Changes to a nanobody designed against ArfGAP with dual PH domains 2

Target, primate ArfGAP with dual PH domains 2 (possibly a single domain): MGDRERNKKRLLELLQAAGTGNAHCADCGAADPDWASYKLGIFICLNCSGVHRNFPDISKVKSVRLDFWDDSIVEGLKGTMDSS

Starting nanobody, numbered sequentially along the chain: QVQLQESGGGLVQAGGSLRLSCAASGQTSSIIAMGWFRQAPGKEREFVALIIGPRRSTYYADSVQGRFTISRDNAETTVYLQMNSLKPEDTAVYYCAAAARNYDVEGYYKLYWGQGTQVTVSS

Structure prediction before any mutation:
């Protein structure tokens, strides 16, 4: 079993990192987004995540708080964010 | 209920340009995103472009990146697709889509579709 608590901590650190803009939804600007598109490398709010679910070719979403994040998905998200 | 009407399709030579429009009517205040899909004969419908939310974030399929531009009129319910540098591979029926917020279930949206407009790119 992967380290669920470690990966959740890594995601929260990315979300709160200063100067990144990750503390606001990439699509609508709502504060404290708790979803991410791990394909697009962005954090988004619950409402915008629902829109992304209609477009699986370009976006794959998970809840930061409620979904399981294995190491490969967290590394993919971080890698996409870093290459932006 | 949301209704979508596409226009602007037609026949164009390779390398040419077309601009598609999609007008939304009905309960348009619930729309947060609009976009375009396309379907060529014998192929599955594929995503083309999406514009989301008040920040107007835009997303594109790799095959059209840099050639197509989606935009949305401010305060209006019309979305546009400017298609430049068209190729025969872009030949398809283009469908407008709108994601409307479902106020009964937070985080869920209904997706509405237009009837489609034919784009044909001749070589």
């Amino acid at each position: 079993m992967g380290d669920r608590e470690r990966n959740k901590k890594r995601l929260l650190e990315l979300l709160q990192a200063a100067g990144t803009g990750n503390a606001h939804c990439a699509d609508c600007g709502a504060a404290d987004p708790d979803w991410a598109s791990y394909k697009l490398g962005i954090f988004i709010c619950l409402n915008c995540s629902g829109v992304h679910r209609n477009f699986p070719d370009i976006s794959k979403v998970k809840s930061v708080r409620l979904d399981f994040w294995d190491d490969s998905i967290v590394e993919g998200l971080k890698g996409t964010m870093d290459s932006s | 209920q949301v209704q979508l009407q596409e226009s602007g399709g037609g026949l164009v030579q390779a390398g040419g340009s077309l601009r598609l429009s999609c007008a939304a009517s009905g309960q348009t205040s619930s729309i947060i995103a609009m976009g375009w899909f396309r379907q060529a004969p014998g192929k599955e419908r594929e995503f083309v472009a999406l514009i989301i939310g008040p920040r107007r974030s835009t997303y594109y399929a790799d095959s059209v990146q840099g050639r197509f531009t989606i935009s949305r009129d401010n305060a209006e319910t019309t979305v546009y697709l400017q298609m430049n540098s068209l190729k025969p591979e872009d030949t398809a029926v283009y469908y407008c889509a709108a994601a409307a917020r479902n106020y009964d279930v937070e985080g869920y949206y209904k997706l509405y579709w237009g009837q489609g407009t034919q784009v044909t790119v001749s070589s």

All structures and binding effects here were computed, not measured, and may be mistaken.

Scoring Ser57→Trp in the binder's CDR2 suggested poorer binding. Serine had hydrogen-bonded to the target's Asp27 and the backbone of Ala26. The mutant could not be placed reliably, perhaps because an indole was too bulky for this polar spot. The starting sequence remained the working design.

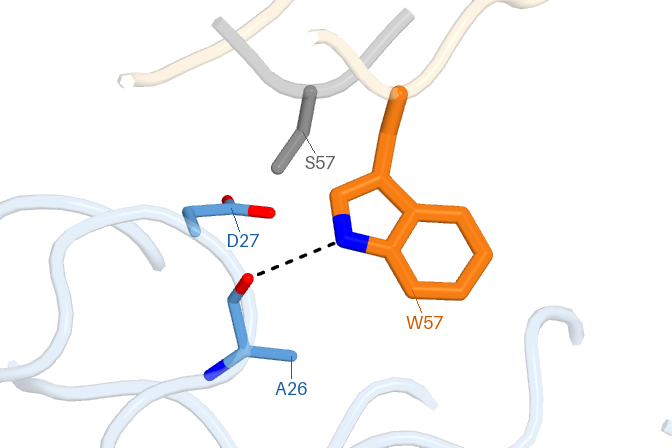
Ser57→Trp beside Ala26 and Asp27, with the old side chain gray, the new one orange and target residues blue. Throughout, dashed lines are the polar contacts of just the one model drawn; the text counts only contacts that most of the models share.

With Ile32→Gly in CDR1, predicted binding strength rose above the working design's. Both residues only grazed the target's Val51, so the effect was probably indirect, perhaps through a freer loop. The binder's Ala99 gained contact with target Phe55 while its Phe47 lost it. Gly32 was carried forward.

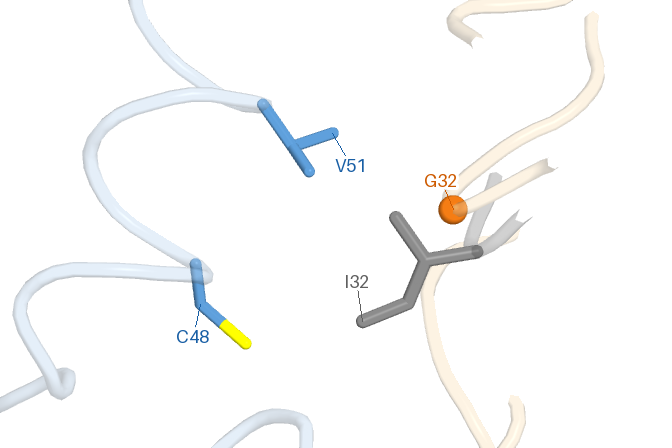
Ile32→Gly near target Cys48 and Val51.

For the binder carrying Leu50→Tyr, Pro54→His and Ser57→Tyr, modelled association was strongly disfavored. These CDR2 positions had touched the target's Phe55, Cys28 and Ala26/Asp27, respectively. No dependable complex emerged. Three larger rings may have crowded the interface, though none could be blamed individually.

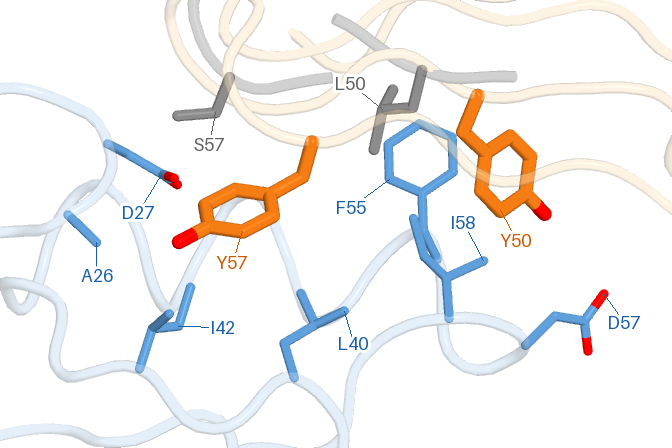
Ser57→Tyr and Leu50→Tyr with target residues including Ala26, Asp27 and Phe55.

The mutant with Tyr59→Asn and Gly107→Asp was expected to come out level with the working design. In CDR2, Asn59 still touched the target's Ile58 but lost tyrosine's hydrogen bond to Asp27 and its packing on Leu40. In CDR3, Asp107 gave up glycine's faint contacts. New packing elsewhere, binder Ala33 on target Phe55 and binder Leu50 on target Ile58, may have compensated. Neither change was kept.

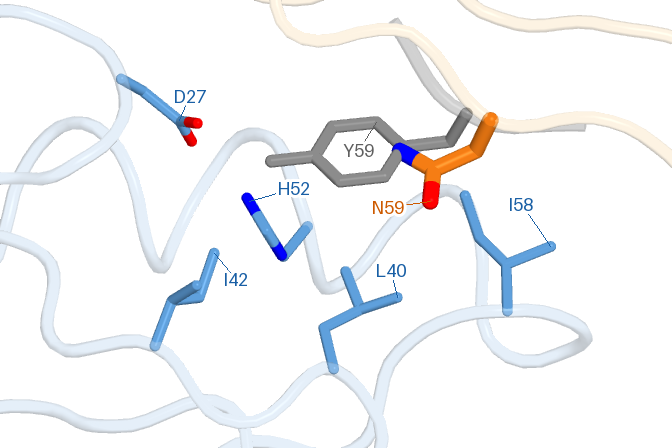
Tyr59→Asn among target Asp27, Leu40 and Ile58.

Scoring Pro54→His, Arg55→Trp and Gly107→His suggested essentially unchanged binding. His54 lost proline's contact with target Cys28. Trp55 lay against the target's Asp27 and Cys28, without arginine's reach to Gly29 or the backbone hydrogen bond to Asp27. His107, however, packed against target Leu46 and Asn47 and hydrogen-bonded to the latter. Gains in CDR3 plausibly offset losses in CDR2, and the working design stood.

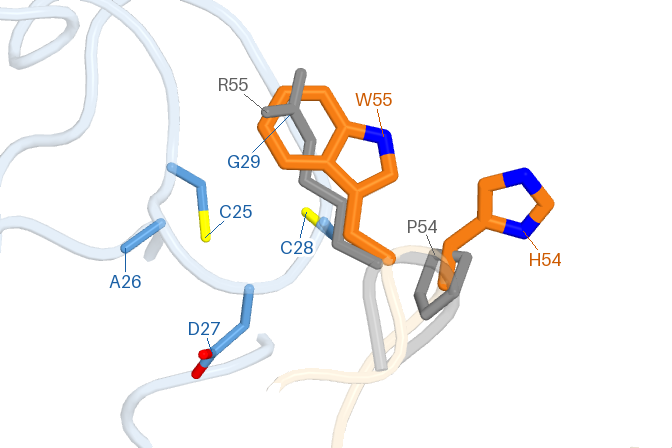
Arg55→Trp and Pro54→His along the target loop from Cys25 to Gly29.

Predicted binding strength for Arg55→Val with Tyr109→Met was lower than for the working design. The short Val55 touched only the target's Asp27 and lost the backbone hydrogen bond. In CDR3, Met109 preserved packing on target Gly50 and Val51 and a backbone hydrogen bond to Asn54, but lost tyrosine's packing and hydrogen bond with Asn47. Either loss could have mattered.

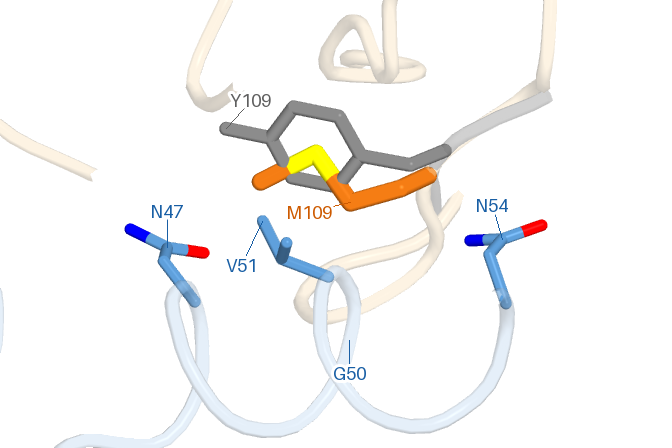
Tyr109→Met against target Asn47, Gly50, Val51 and Asn54.

For Ile52→His, Gly107→Lys and Leu111→Tyr together, computed association was heavily disfavored. Ile52 had nestled against the target's Asp27, Val51 and His52, Leu111 had covered Asn54 and Phe55, and Gly107 had hardly made contact. The mutant's placement was uncertain, but replacing two aliphatic contacts with polar rings may have spoiled the fit.

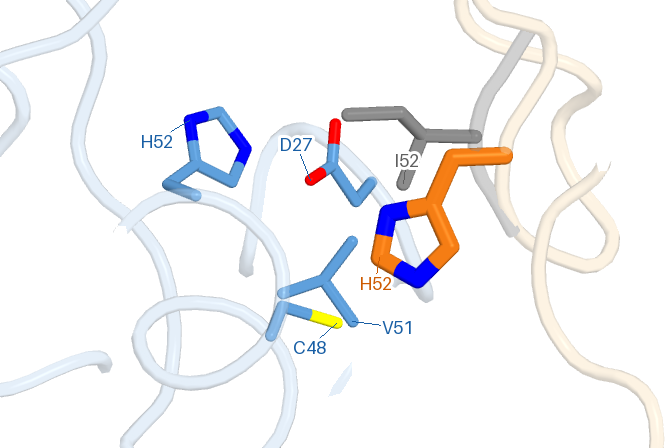
Ile52→His beside target Asp27, Val51 and His52.

The combination of Leu50→Met, Ile52→Tyr and Tyr109→Asn was predicted to fall far behind the working design, and gave no trustworthy binding geometry. It altered one contact with the target's Phe55 and two with Val51. Tyrosine may have been too large at 52, or asparagine too small at 109 to cover the target helix.

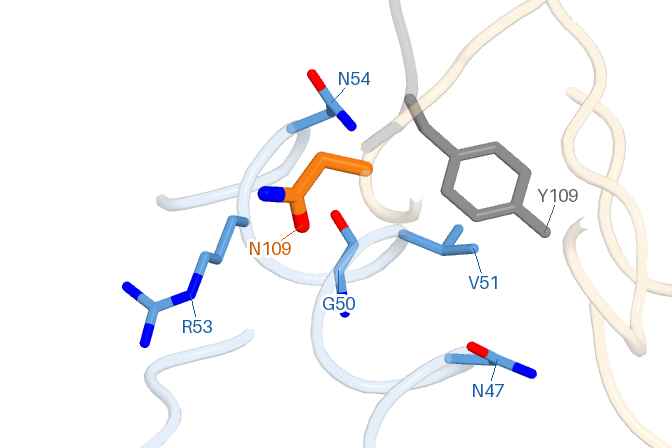
Tyr109→Asn facing target Asn47, Gly50, Val51 and Asn54.

Scoring Arg55→Lys, Ser57→Leu and Leu111→Ile suggested weaker binding. Lys55 kept the positive charge but touched only the target's Asp27, with no backbone hydrogen bond. Leu57 lacked the hydroxyl for serine's two hydrogen bonds, and the binder's Tyr59 also lost its bond to Asp27. Ile111 retained target Asn54 but not Phe55. The depleted network around Asp27 was a likely contributor.

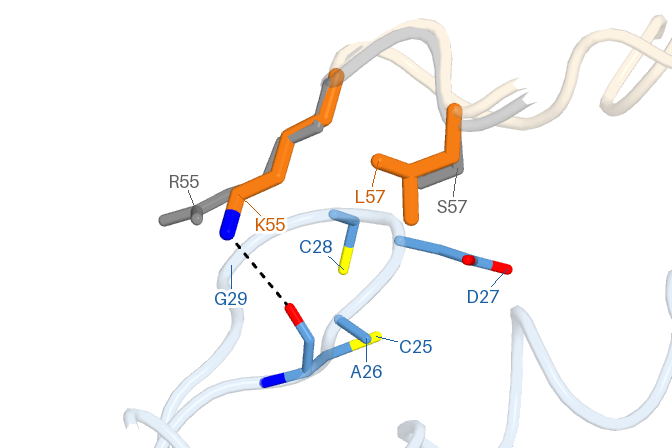
Arg55→Lys and Ser57→Leu beside target Ala26, Asp27 and Cys28.

With Tyr59→Gln and Leu111→Tyr, modelled binding strength was far below the working design's. Tyr59 had linked the target's Asp27, Leu40 and Ile58, and Leu111 had rested on Asn54 and Phe55. No reliable complex was available to inspect. An earlier mutant had tolerated asparagine at 59, whereas both carrying Tyr111 fared very poorly, which cast suspicion on Tyr111 without isolating it.

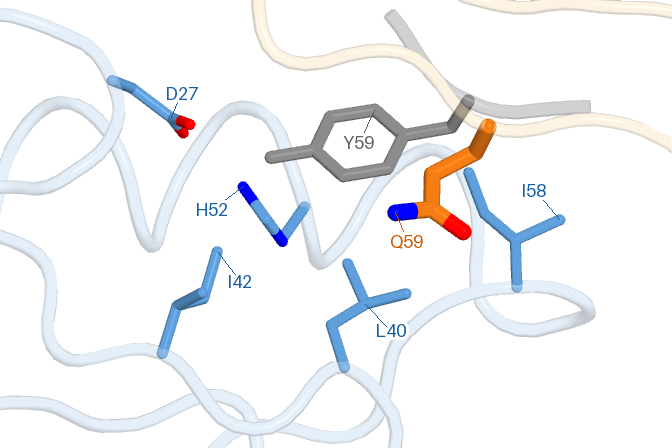
Tyr59→Gln near target Asp27, Leu40 and Ile58.

For the binder carrying Ala33→Gly, Asn102→Val and Glu106→Pro, predicted association was favored over the working design. Gly33 in CDR1 still brushed the target's Val51, though no longer Phe55. In CDR3, position 102 made no steady contact before or after, and Pro106 gained only a light touch on target Leu46 and Asn47. Other contacts shifted both ways: the binder's Phe47 regained target Phe55, its Tyr59 traded Ile58 for Ile42, and its Tyr109 lost the hydrogen bond to Asn47. The contacts offered no clear explanation, though proline may have steadied CDR3. All three changes entered the working design.

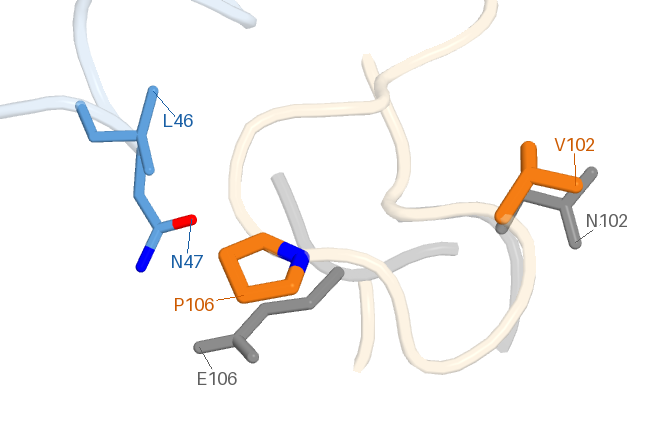
Glu106→Pro and Asn102→Val, with target Leu46 and Asn47.

Ala99→Tyr in CDR3 was expected to come out far behind. Alanine had packed on the target's Val51, and tyrosine reached Asn54 as well. However, the binder's Tyr109 and Leu111 both lost interactions with Asn54, and its Phe37 lost target Phe55. The larger ring apparently displaced its neighbors, costing more than it added.

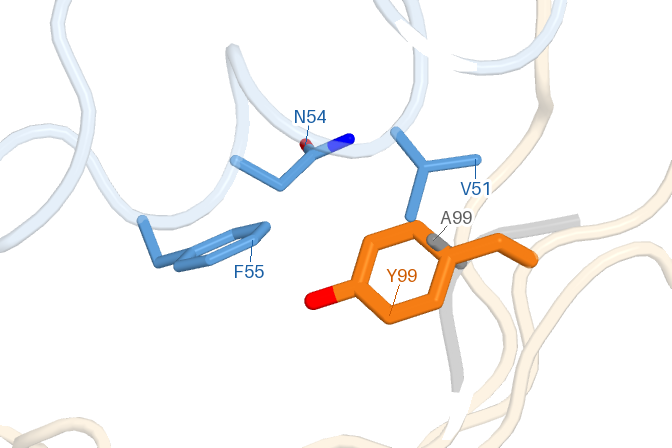
Ala99→Tyr beside target Val51, Asn54 and Phe55.

Scoring Ile52→Val with Pro54→Ser suggested better binding. The smaller Val52 kept the target's Asp27 and Val51 and gave up His52. Where proline had merely packed on target Cys28, Ser54 hydrogen-bonded to that residue's backbone and made a backbone-to-backbone bond with Asp27. Serine supplies a hydroxyl and an amide NH that proline lacks, a plausible source of the gain, though the changes were not separated. Both were carried forward.

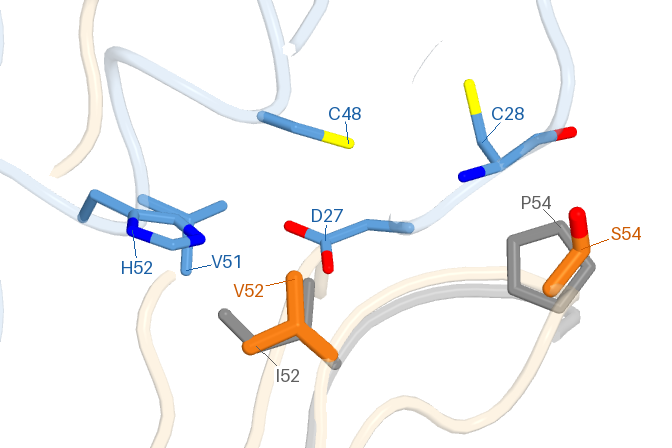
Ile52→Val and Pro54→Ser with target Asp27, Cys28, Val51 and His52.

Computed binding strength for Leu111→Gly was lower than for the working design. Glycine made a backbone hydrogen bond to the target's Asn54 but lost leucine's packing on Asn54 and Phe55. The binder's Phe47 also slipped off Phe55. One polar bond apparently could not replace that hydrophobic cover.

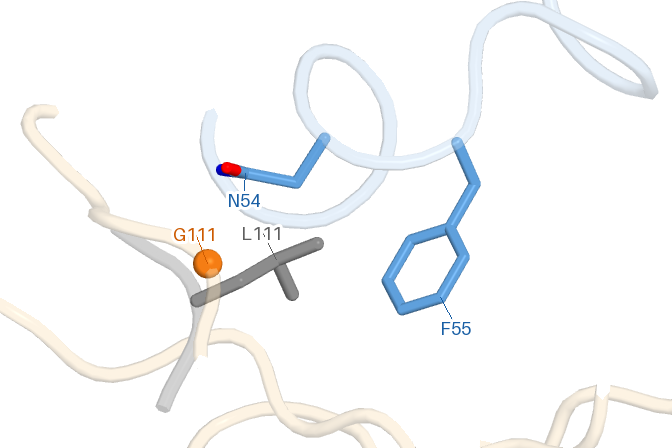
Leu111→Gly next to target Asn54 and Phe55.

For Gly33→Asn, Leu50→Tyr and Arg55→Ile together, predicted association was strongly disfavored, and the binding mode was unresolved. Gly33 had lain near the target's Val51 and Leu50 against Phe55, while Arg55 had run along Cys25 to Gly29 with two hydrogen bonds. Tyr50 again appeared in a very poor mutant, but either accompanying change could have contributed.

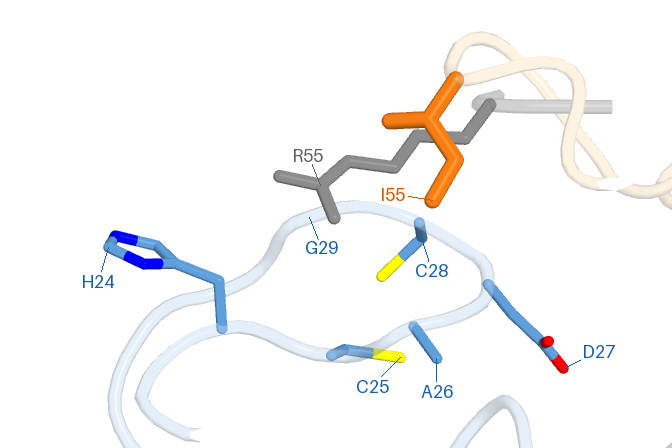
Arg55→Ile along the target loop from His24 to Gly29.

Gly32→Pro was predicted to come out behind the working design, even though proline packed on the target's Val51, which glycine had only skimmed. With isoleucine also inferior here, flexibility or the absence of a side chain seemed to matter more than added contact. Gly32 stayed.

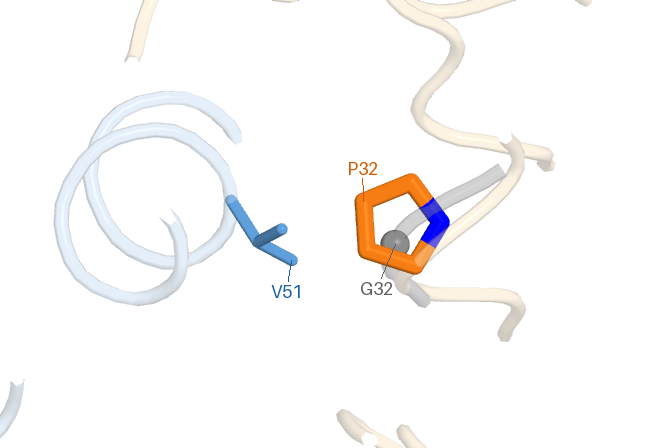
Gly32→Pro beside target Val51.

The best design overall carried Ile32→Gly, Ala33→Gly, Ile52→Val, Pro54→Ser, Asn102→Val and Glu106→Pro. It had a confidently modelled interface and was predicted to bind far better than the start.

Final sequence: QVQLQESGGGLVQAGGSLRLSCAASGQTSSIGGMGWFRQAPGKEREFVALIVGSRRSTYYADSVQGRFTISRDNAETTVYLQMNSLKPEDTAVYYCAAAARVYDVPGYYKLYWGQGTQVTVSS

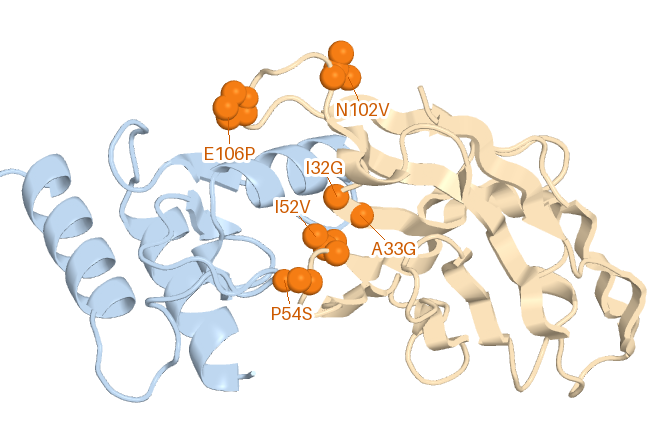
The whole final complex, with the target pale blue, the binder pale orange and side chains differing from the start as orange spheres.

The predictions favored a binder that met the target's Cys25–Gly29 loop, especially Asp27, with hydrogen bonds from CDR2: small hydroxyl residues at 54 and 57, the long Arg55, and Tyr59. The last two were replaceable without predicted loss only alongside other changes. The target's Phe55 was best served by hydrophobic cover from the binder's Phe37, Phe47, Leu50 and Leu111. Along the target's Asn47–Asn54 helix, the predictions favored compact Val52 and Ala99 against Val51, with the binder's Tyr109 lying across the surface. Glycine suited binder position 32, and the favored Gly33, Val102 and Pro106 came as a set.

The clearest things to avoid, each shown by a single change, were bulky aromatics at binder positions 57 and 99, isoleucine or proline at 32, and removal of the side chain at 111. Rings at 50, 52 and 111 were also suspect, though seen only in combinations. Added contact was no guarantee of better predicted binding, particularly when it came at the expense of existing interactions.